# Substitutions in a minibinder against GyrI

The target is the DNA gyrase inhibitor GyrI from Conexibacter.

Target sequence: MTTQQPDLLAASTPPRIEERPAQPYVALHAEGDVDDFRATVDEIFPALFAWLGEHGVEPAGPPFMSYPLYEEGGRFVVDVAAPLATGAQVAGDGRARVDFLPAGRWLVYDHRGAYRATTARWEGRDLAAAHELVIAHALDNRLRFAGEQSDDGFRFEARVERYLAGPPQIDDPADWRTELAFLLAD

Starting binder: MRKKFEELPKEEKKYVLGLAKSDFFFIIVDIKEQAKENGLSGEEVEELKKERFKRLFKYFSGLLSEEN

Computed backbone of the complex, before any changes:
């Protein structure tokens, strides 16, 4: 369908800096080989929501993934998380961890579009492109990310992908919304 | 005020390289999927990884240099 999707790219605003309070969350940890990344994510999101239901925990907002570091050899480490209300009485267990996204300055970008470029429509306009855009913006504006160098790359203190609106509730990728948020160094 | 990459302080060079490595995960996912779709060999995959990394690193480096 070639109907006008006015301002898909024009509707995405440039990355911006936001001051944010600490955000408590509960997460399941996942890691593995990049070849298993999609399958791992597809399994662990339902597992997170099952854990929330079993423990009577109401999330305070949309779920997110946290990306501290990916190894050059194709291994990944991610947390799949649900935000918690401030002061929520939630205890972790052997599966789920309770923690905080740090308070501070965050570089935030609102991505509109597909998660992956599986068609020509979305080439250069998917989440991979969005991550690159945020990093390029920081470099171009001399903003420093919080984190540390390692042998495998830069270990972000916090790099977050939050799923505001998407499948299966919304069929058209043009209406999907994903927030990227990267903690900045003081 | 931008400089050529090789003239940047050592710590800035490491930072840019580190960012490129950390972002490269998303590119590896794309390459792996392309390899499945097109039946690429291990050697072809490695060549694509090298080409895409050079492009990414050049892009990030250029944002800090006067040459683009």
């Amino acid at each position: 369908m070639t109907t006008q999707q006015p301002d898909l790219l024009a509707a995405s605003t440039p990355p911006r800096i936001e001051e944010r309070p600490a955000q408590p969350y509960v997460a399941l940890h996942a890691e593995g080989d990049v070849d298993d990344f999609r399958a791992t994510v597809d399994e662990i999101f339902p597992a997170l929501f099952a854990w929330l239901g079993e423990h009577g925990v109401e999330p305070a907002g949309p779920p997110f993934m946290s990306y501290p570091l990916y190894e050059e050899g194709g291994r990944f480490v991610v947390d799949v998380a649900a935000p918690l209300a401030t002061g929520a009485q939630v205890a972790g267990d052997g599966r789920a961890r309770v923690d905080f996204l740090p308070a501070g300055r965050w570089l935030v970008y609102d991505h509109r579009g597909a998660y992956r470029a599986t068609t020509a429509r979305w080439e250069g306009r998917d989440l991979a492109a969005a991550h690159e855009l945020v990093i390029a913006h920081a470099l171009d504006n001399r903003l420093r990310f919080a984190g540390e160098q390692s042998d495998d790359g830069f270990r972000f203190e916090a790099r977050v992908e939050r799923y505001l609106a998407g499948p299966p509730q919304i069929d058209d990728p043009a209406d999907w919304r994903t927030e990227l948020a990267f903690l900045l160094a003081d | 005020m931008r400089k050529k990459f090789e003239e940047l302080p050592k710590e800035e060079k490491k930072y840019v390289l580190g960012l490129a490595k950390s972002d490269f995960f998303f590119i590896i996912v794309d390459i792996k999927e392309q390899a499945k779709e097109n039946g690429l060999s291990g050697e072809e995959v490695e060549e694509l990884k090298k080409e895409r990394f050079k492009r990414l690193f050049k892009y990030f480096s250029g944002l800090l240099s006067e040459e683009n």

Every structure and change in binding described here comes from computation, with nothing measured in the lab.

## F26W and F60Y

Binder F26 rests against target Y67, A128, H131 and R159, and F60 covers target E132, I135, A136 and L139. With both substitutions, the starting design, our first parent sequence, is predicted to be roughly matched. W26 reaches target F37 and M65 and hydrogen bonds to E161, while Y60 keeps only I135 and L139. Gains and losses may cancel, and the parent stays.

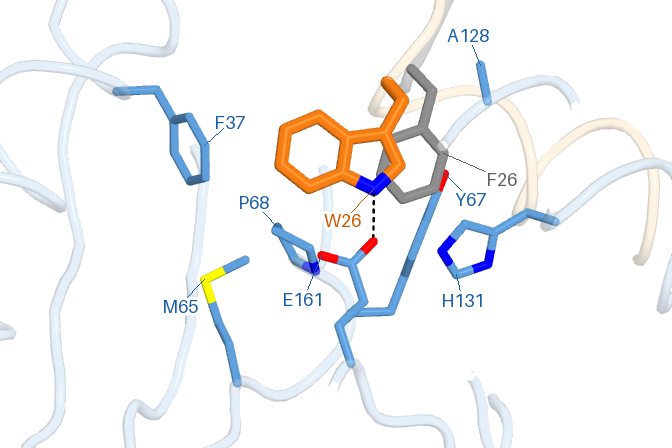
F26W near target Y67, A128 and E161, with the old side chain gray, the new one orange and target residues blue. In every panel, a dashed line is a polar contact in that particular model; the description keeps to bonds found in a majority of the models.

## L19F and E33R

Binder L19 sits among target I135, L139, F145, F154 and F156, and E33 forms salt bridges with target R38 and R116. I'd call this candidate a heavy loser for predicted binding. F19 keeps the same neighbors, but R33 gives up both bridges and puts a positive charge beside R116. Repulsion is a plausible cause, though crowding at 19 could contribute.

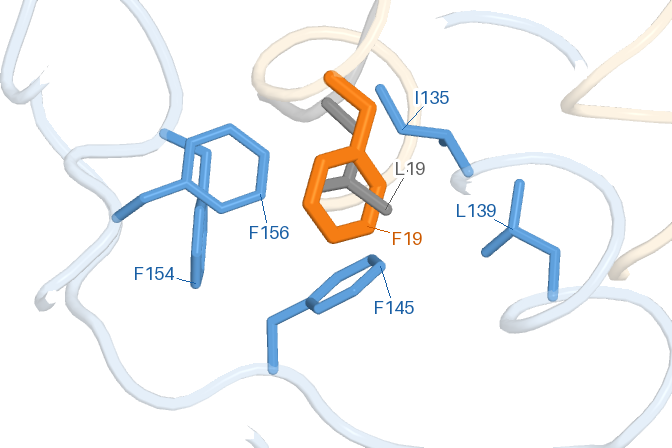
L19F among target I135, L139, F145, F154 and F156.

## Y15D and L56V

Binder Y15 lies against target R144 and F154 and hydrogen bonds to the F145 backbone, while L56 touches target E132. With these substitutions, the modelled engagement is far worse than the parent's. D15 manages only a hydrogen bond to target Q149, V56 hardly reaches E132, and binder E12 loses its bridge to target R144. Both shorter side chains probably leave surface uncovered.

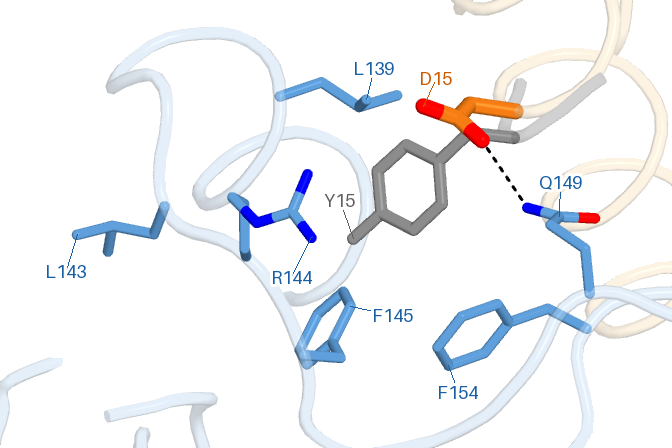
Y15D near target R144, F145, Q149 and F154.

## D23R, F26Y and L63Y

Binder D23 touches target I135 and the like-charged E132, and F26 sits by target Y67, A128, H131 and R159. Binder L63 contacts target A136, L139 and D140, with a backbone hydrogen bond to R142. This variant is expected to bind much less strongly than the parent. R23 bridges to E132 but also approaches the positive R159, Y26 keeps only Y67, and Y63 only L139. The lost packing likely outweighs the new bridge.

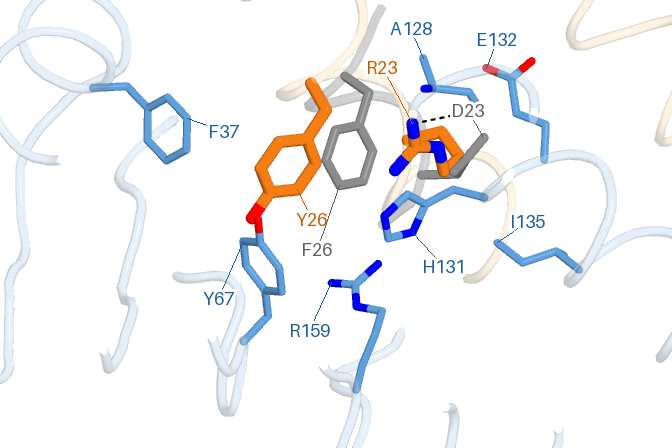
D23R and F26Y near target Y67, H131, E132 and R159.

## S22M and F26T

Binder S22 hydrogen bonds to the backbone of target F154, a helical turn from F26 and its site by target Y67 and H131. If these go in, the parent is predicted to remain by far the better binder. M22 trades the hydrogen bond for contact with target G153 and F154, and T26 touches only Y67. Binder F25 also loses target V34, F37 and F76, so perhaps the long methionine keeps the helix from seating.

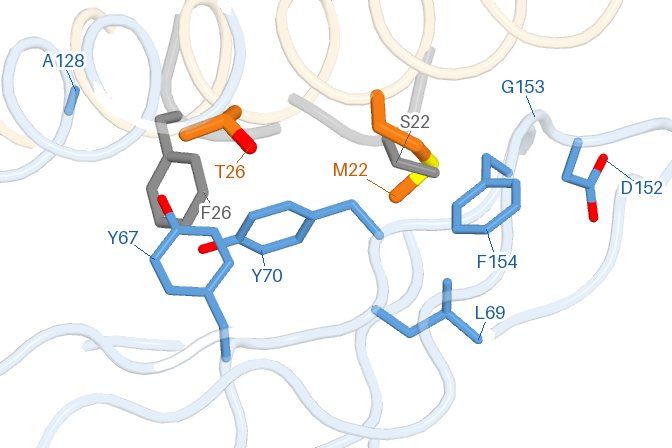
S22M and F26T near target Y67, G153 and F154.

## L19W, F60L and L63E

Binder L19, F60 and L63 all touch target L139, and the first two also share I135. I'd rate this candidate a big loss in predicted binding. W19 retains the leucine's contacts and adds target R144, but L60 holds only I135, and E63 has no lasting contact. Uncovering this hydrophobic patch probably hurts, and glutamate seems a poor neighbor for target D140.

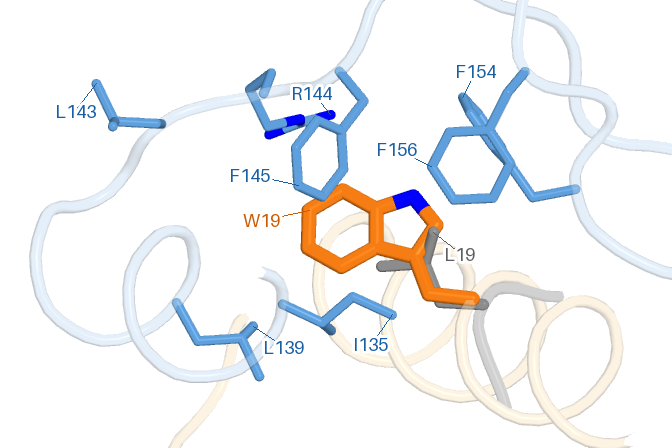
L19W among target I135, L139, R144, F145 and F154.

## S22G, D23I and F60G

Binder S22 bonds to the target F154 backbone, while D23 and F60 both contact target E132 and I135. With all three replaced, the computed engagement falls far below the parent's. I23 lies against target H131, E132 and I135, but G22 only grazes R159, G60 loses its contacts, and the binder shifts position. Glycine removes side-chain contacts and tends to loosen helices, and either effect could matter.

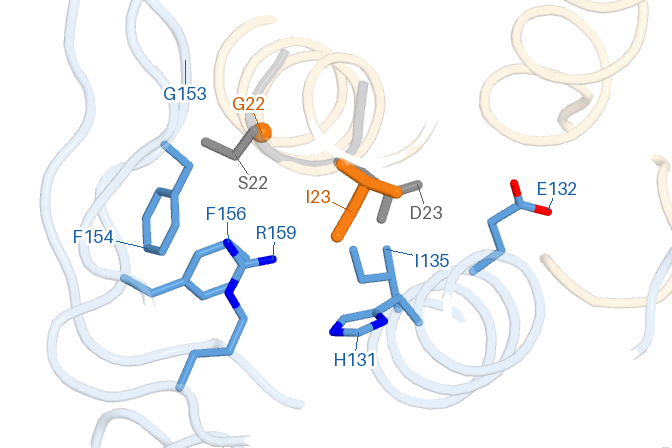
D23I and S22G near target H131, E132, I135 and F154.

## D23A, F26P and V29I

Binder D23 sits close to the negative target E132, F26 contacts target Y67, A128, H131 and R159, and V29 touches target V34. This variant is predicted to bind more strongly, and it becomes the parent sequence.

A23 removes the like-charge pairing, P26 keeps Y67, A128 and H131, and I29 adds target F37. Nearby, binder S22 gains target F156, and F25 gains Y67 and P68. Proline usually strains a helix, but here the smaller residues may let it settle closer. No substitution can be credited alone.

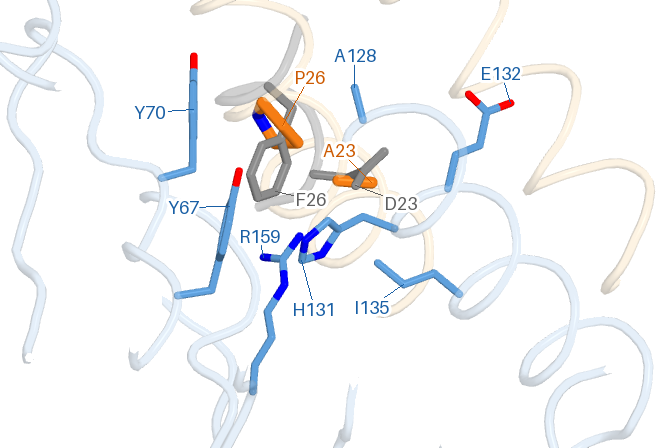
F26P and D23A near target Y67, A128, H131 and E132.

## E37Y, L56D and L63E

In the new parent, binder E37 bridges to target R116, L56 touches target E132, and L63 lies on target A136, L139 and D140. If these substitutions are made, the parent is expected to stay far ahead. No reliable binding arrangement emerges, so there are no new contacts to read. My inference is that removing a salt bridge and placing acids near E132 and D140 is unfavorable.

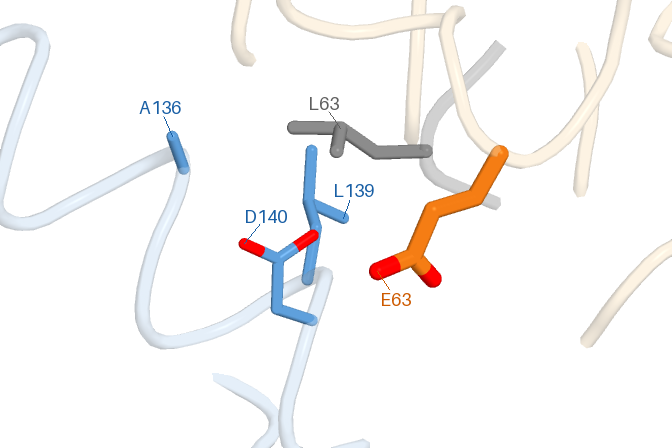
L63E with target A136, L139 and D140.

## P26Y and L56S

Binder P26 fits against target Y67, A128 and H131, and L56 against target E132. I'd put this one down as a large predicted loss. Y26 keeps those neighbors and hydrogen bonds to target E161, S56 hydrogen bonds to E132, and binder F25 loses target P68. The contacts explain little of so large a drop. Bulk at 26 is not a sufficient answer, since tryptophan was tolerated earlier.

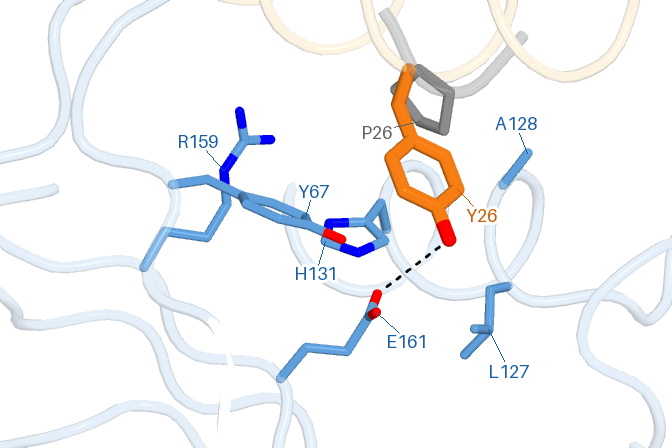
P26Y near target Y67, A128, H131 and E161.

## E12M, Y15Q and L63F

Binder E12 bridges to target R144, Y15 lies on target R144, Q149 and F154, and L63 covers target A136, L139 and D140. With these changed, the target is predicted to be engaged far more poorly. The binder's placement is too uncertain to assign contacts. Losing both the charge and the ring beside R144 may be responsible, but F63 cannot be excluded.

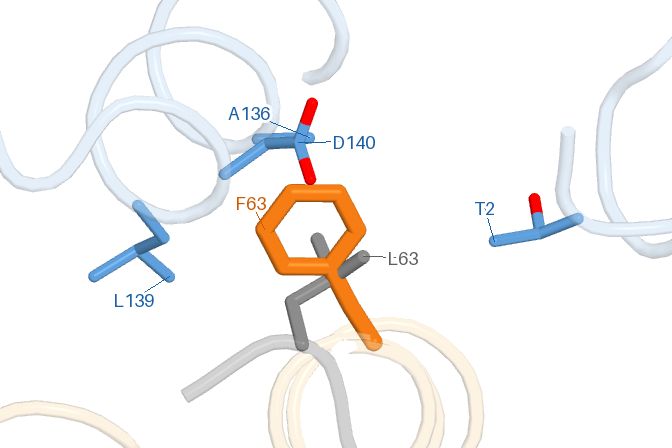
L63F with target A136, L139 and D140.

## L19I, E33Y and L63R

Binder L19 fills the hydrophobic site that includes target L139 and F145, E33 bridges to target R38, and L63 sits by target D140. It seems from the prediction that this variant binds less strongly than the parent. R63 keeps the leucine's contacts and adds a bridge to D140. However, I19 no longer reaches L139 or F145, and Y33 loses R38, which probably costs more than the bridge returns.

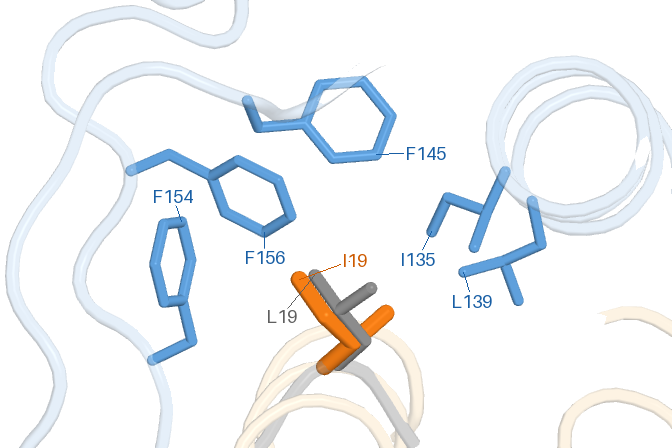
L19I among target I135, L139, F145, F154 and F156.

## S22A and I28S

Binder S22 hydrogen bonds to the target F154 backbone and touches F156, with a backbone hydrogen bond to R159. Binder I28 touches target Y70. If both go ahead, the parent is predicted to be outperformed, so this candidate replaces it.

A22 keeps F156 and R159 without the F154 bond, S28 makes no lasting contact, and binder R52 gains a bridge to target E132. Alanine favors helices and may suit a snug site where methionine and glycine both accompanied losses. Still, several contacts disappear, and the gain is not clearly explained.

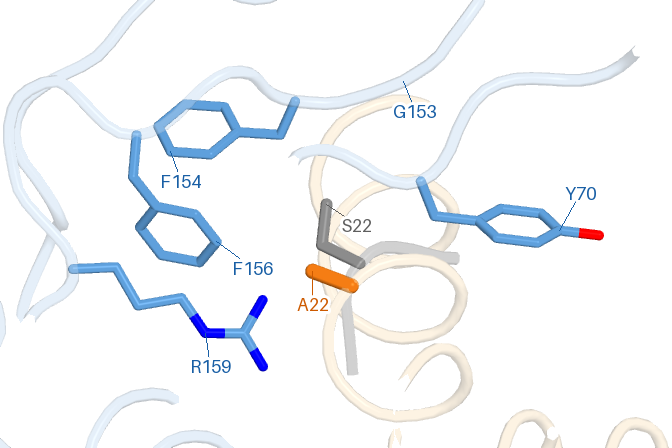
S22A near target F154, F156 and R159.

## E12D, D30N and S61G

Binder E12 bridges to target R144, D30 bridges to target R38 while sitting near the like-charged D126, and S61 has no regular target contact. I'd call the set neutral for predicted binding, and the parent stays. D12 preserves its bridge, and G61 remains out of contact. N30 gives up R38 but hydrogen bonds to D126, plausibly an even trade.

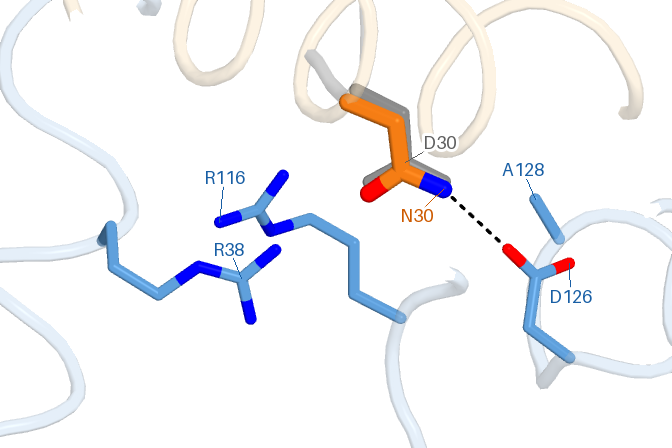
D30N near target R38, R116 and D126.

## D30N, Q34E and E66K

Binder D30 lies between target R38 and D126, Q34 grazes target R116, and E66 has no lasting contact. With these in place, the modelled engagement is about as good as the parent's. N30 again bonds to D126, E34 still only brushes R116, and K66 bridges to target D140. That bridge comes from a loop near the binder's end, where flexibility may limit its value.

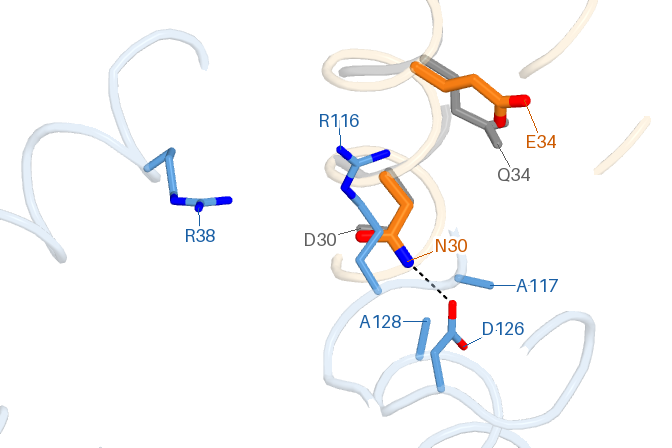
D30N and Q34E near target R38, R116 and D126.

## D30N and Q34E

This candidate changes the same binder D30, bridged to target R38, and Q34, at the edge of target R116, but retains E66. It is expected to bind about as strongly as the parent. N30 and E34 behave as before, so the comparison suggests that E66K adds little. Neither candidate is carried forward.

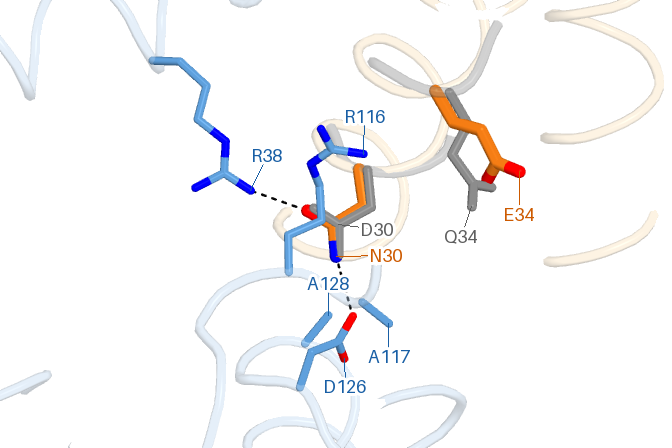
D30N and Q34E with target R38, R116, A117 and D126.

## P26V and F60Y

Binder P26 contacts target Y67, A128 and H131, and F60 covers target E132, I135, A136 and L139. If both are substituted, the parent is predicted to be matched, and it is kept. V26 loses Y67, while Y60 retains all its neighbors and hydrogen bonds to the E132 backbone. Proline appears dispensable at 26, and either ring seems to serve at 60.

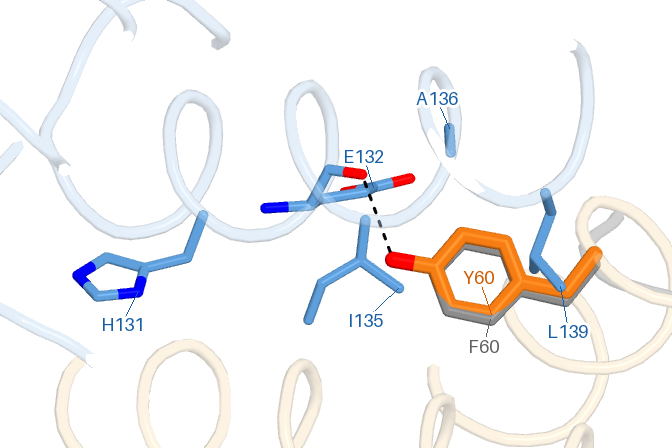
F60Y against target E132, I135, A136 and L139.

## G18H and K21N

Binder G18 only skims target G153 and F154, as K21 does target Y70, E72 and D152. I'd call this pair neutral for computed binding, leaving the parent unchanged. H18 lies against target Q149, G153 and F154 and bonds to the S150 backbone, while N21 falls out of contact. Binder L19 loses F154 and F25 loses target P68, which may offset the histidine's gains.

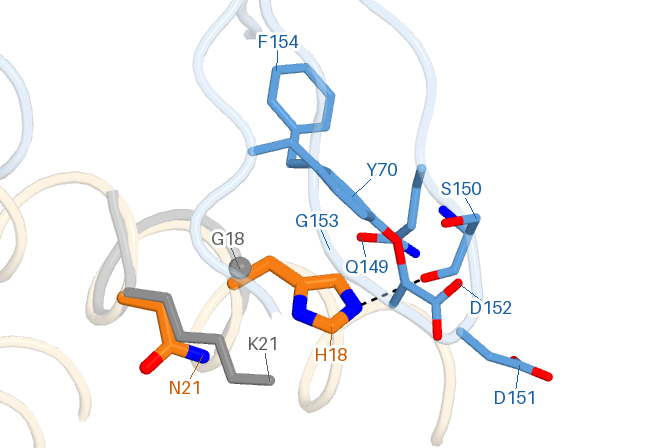
G18H and K21N near target Q149, S150, G153 and F154.

## What the predictions favor

The best design carries D23A, F26P, V29I, S22A and I28S, and is predicted to bind better than the start, with a confidently modelled interface.

Final binder: MRKKFEELPKEEKKYVLGLAKAAFFPISIDIKEQAKENGLSGEEVEELKKERFKRLFKYFSGLLSEEN

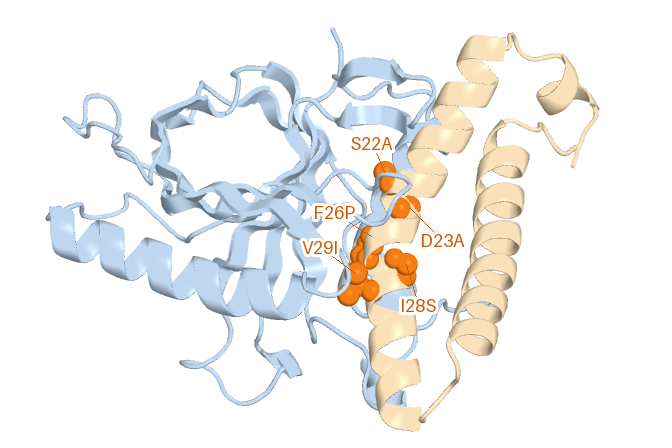
The final complex, with the target pale blue, the binder pale orange and side chains that differ from the start as orange spheres.

Most substitutions came in groups, so these preferences are inferences. The predictions favor a hydrophobic center in which binder L19, F60 and L63 cover the target surface around I135, A136, L139, F145 and F154. Keep leucine at 19, 56 and 63, tyrosine at 15, and phenylalanine or tyrosine at 60. Every candidate departing from those choices fared worse.

Alanine is favored at binder 22 and 23. Position 26, facing target A128 and H131, accepts proline or valine, and earlier phenylalanine or tryptophan, whereas tyrosine and threonine appear only in losing candidates. Binder F25 and I29 supply hydrophobic contact around target F37.

At the edges, the predictions favor acids at binder 12, 33 and 37, facing target R144, R38 and R116. Avoid a positive charge at 33, acids at 56 and 63 near target E132 and D140, and trading hydrophobic coverage for an extra hydrogen bond or salt bridge.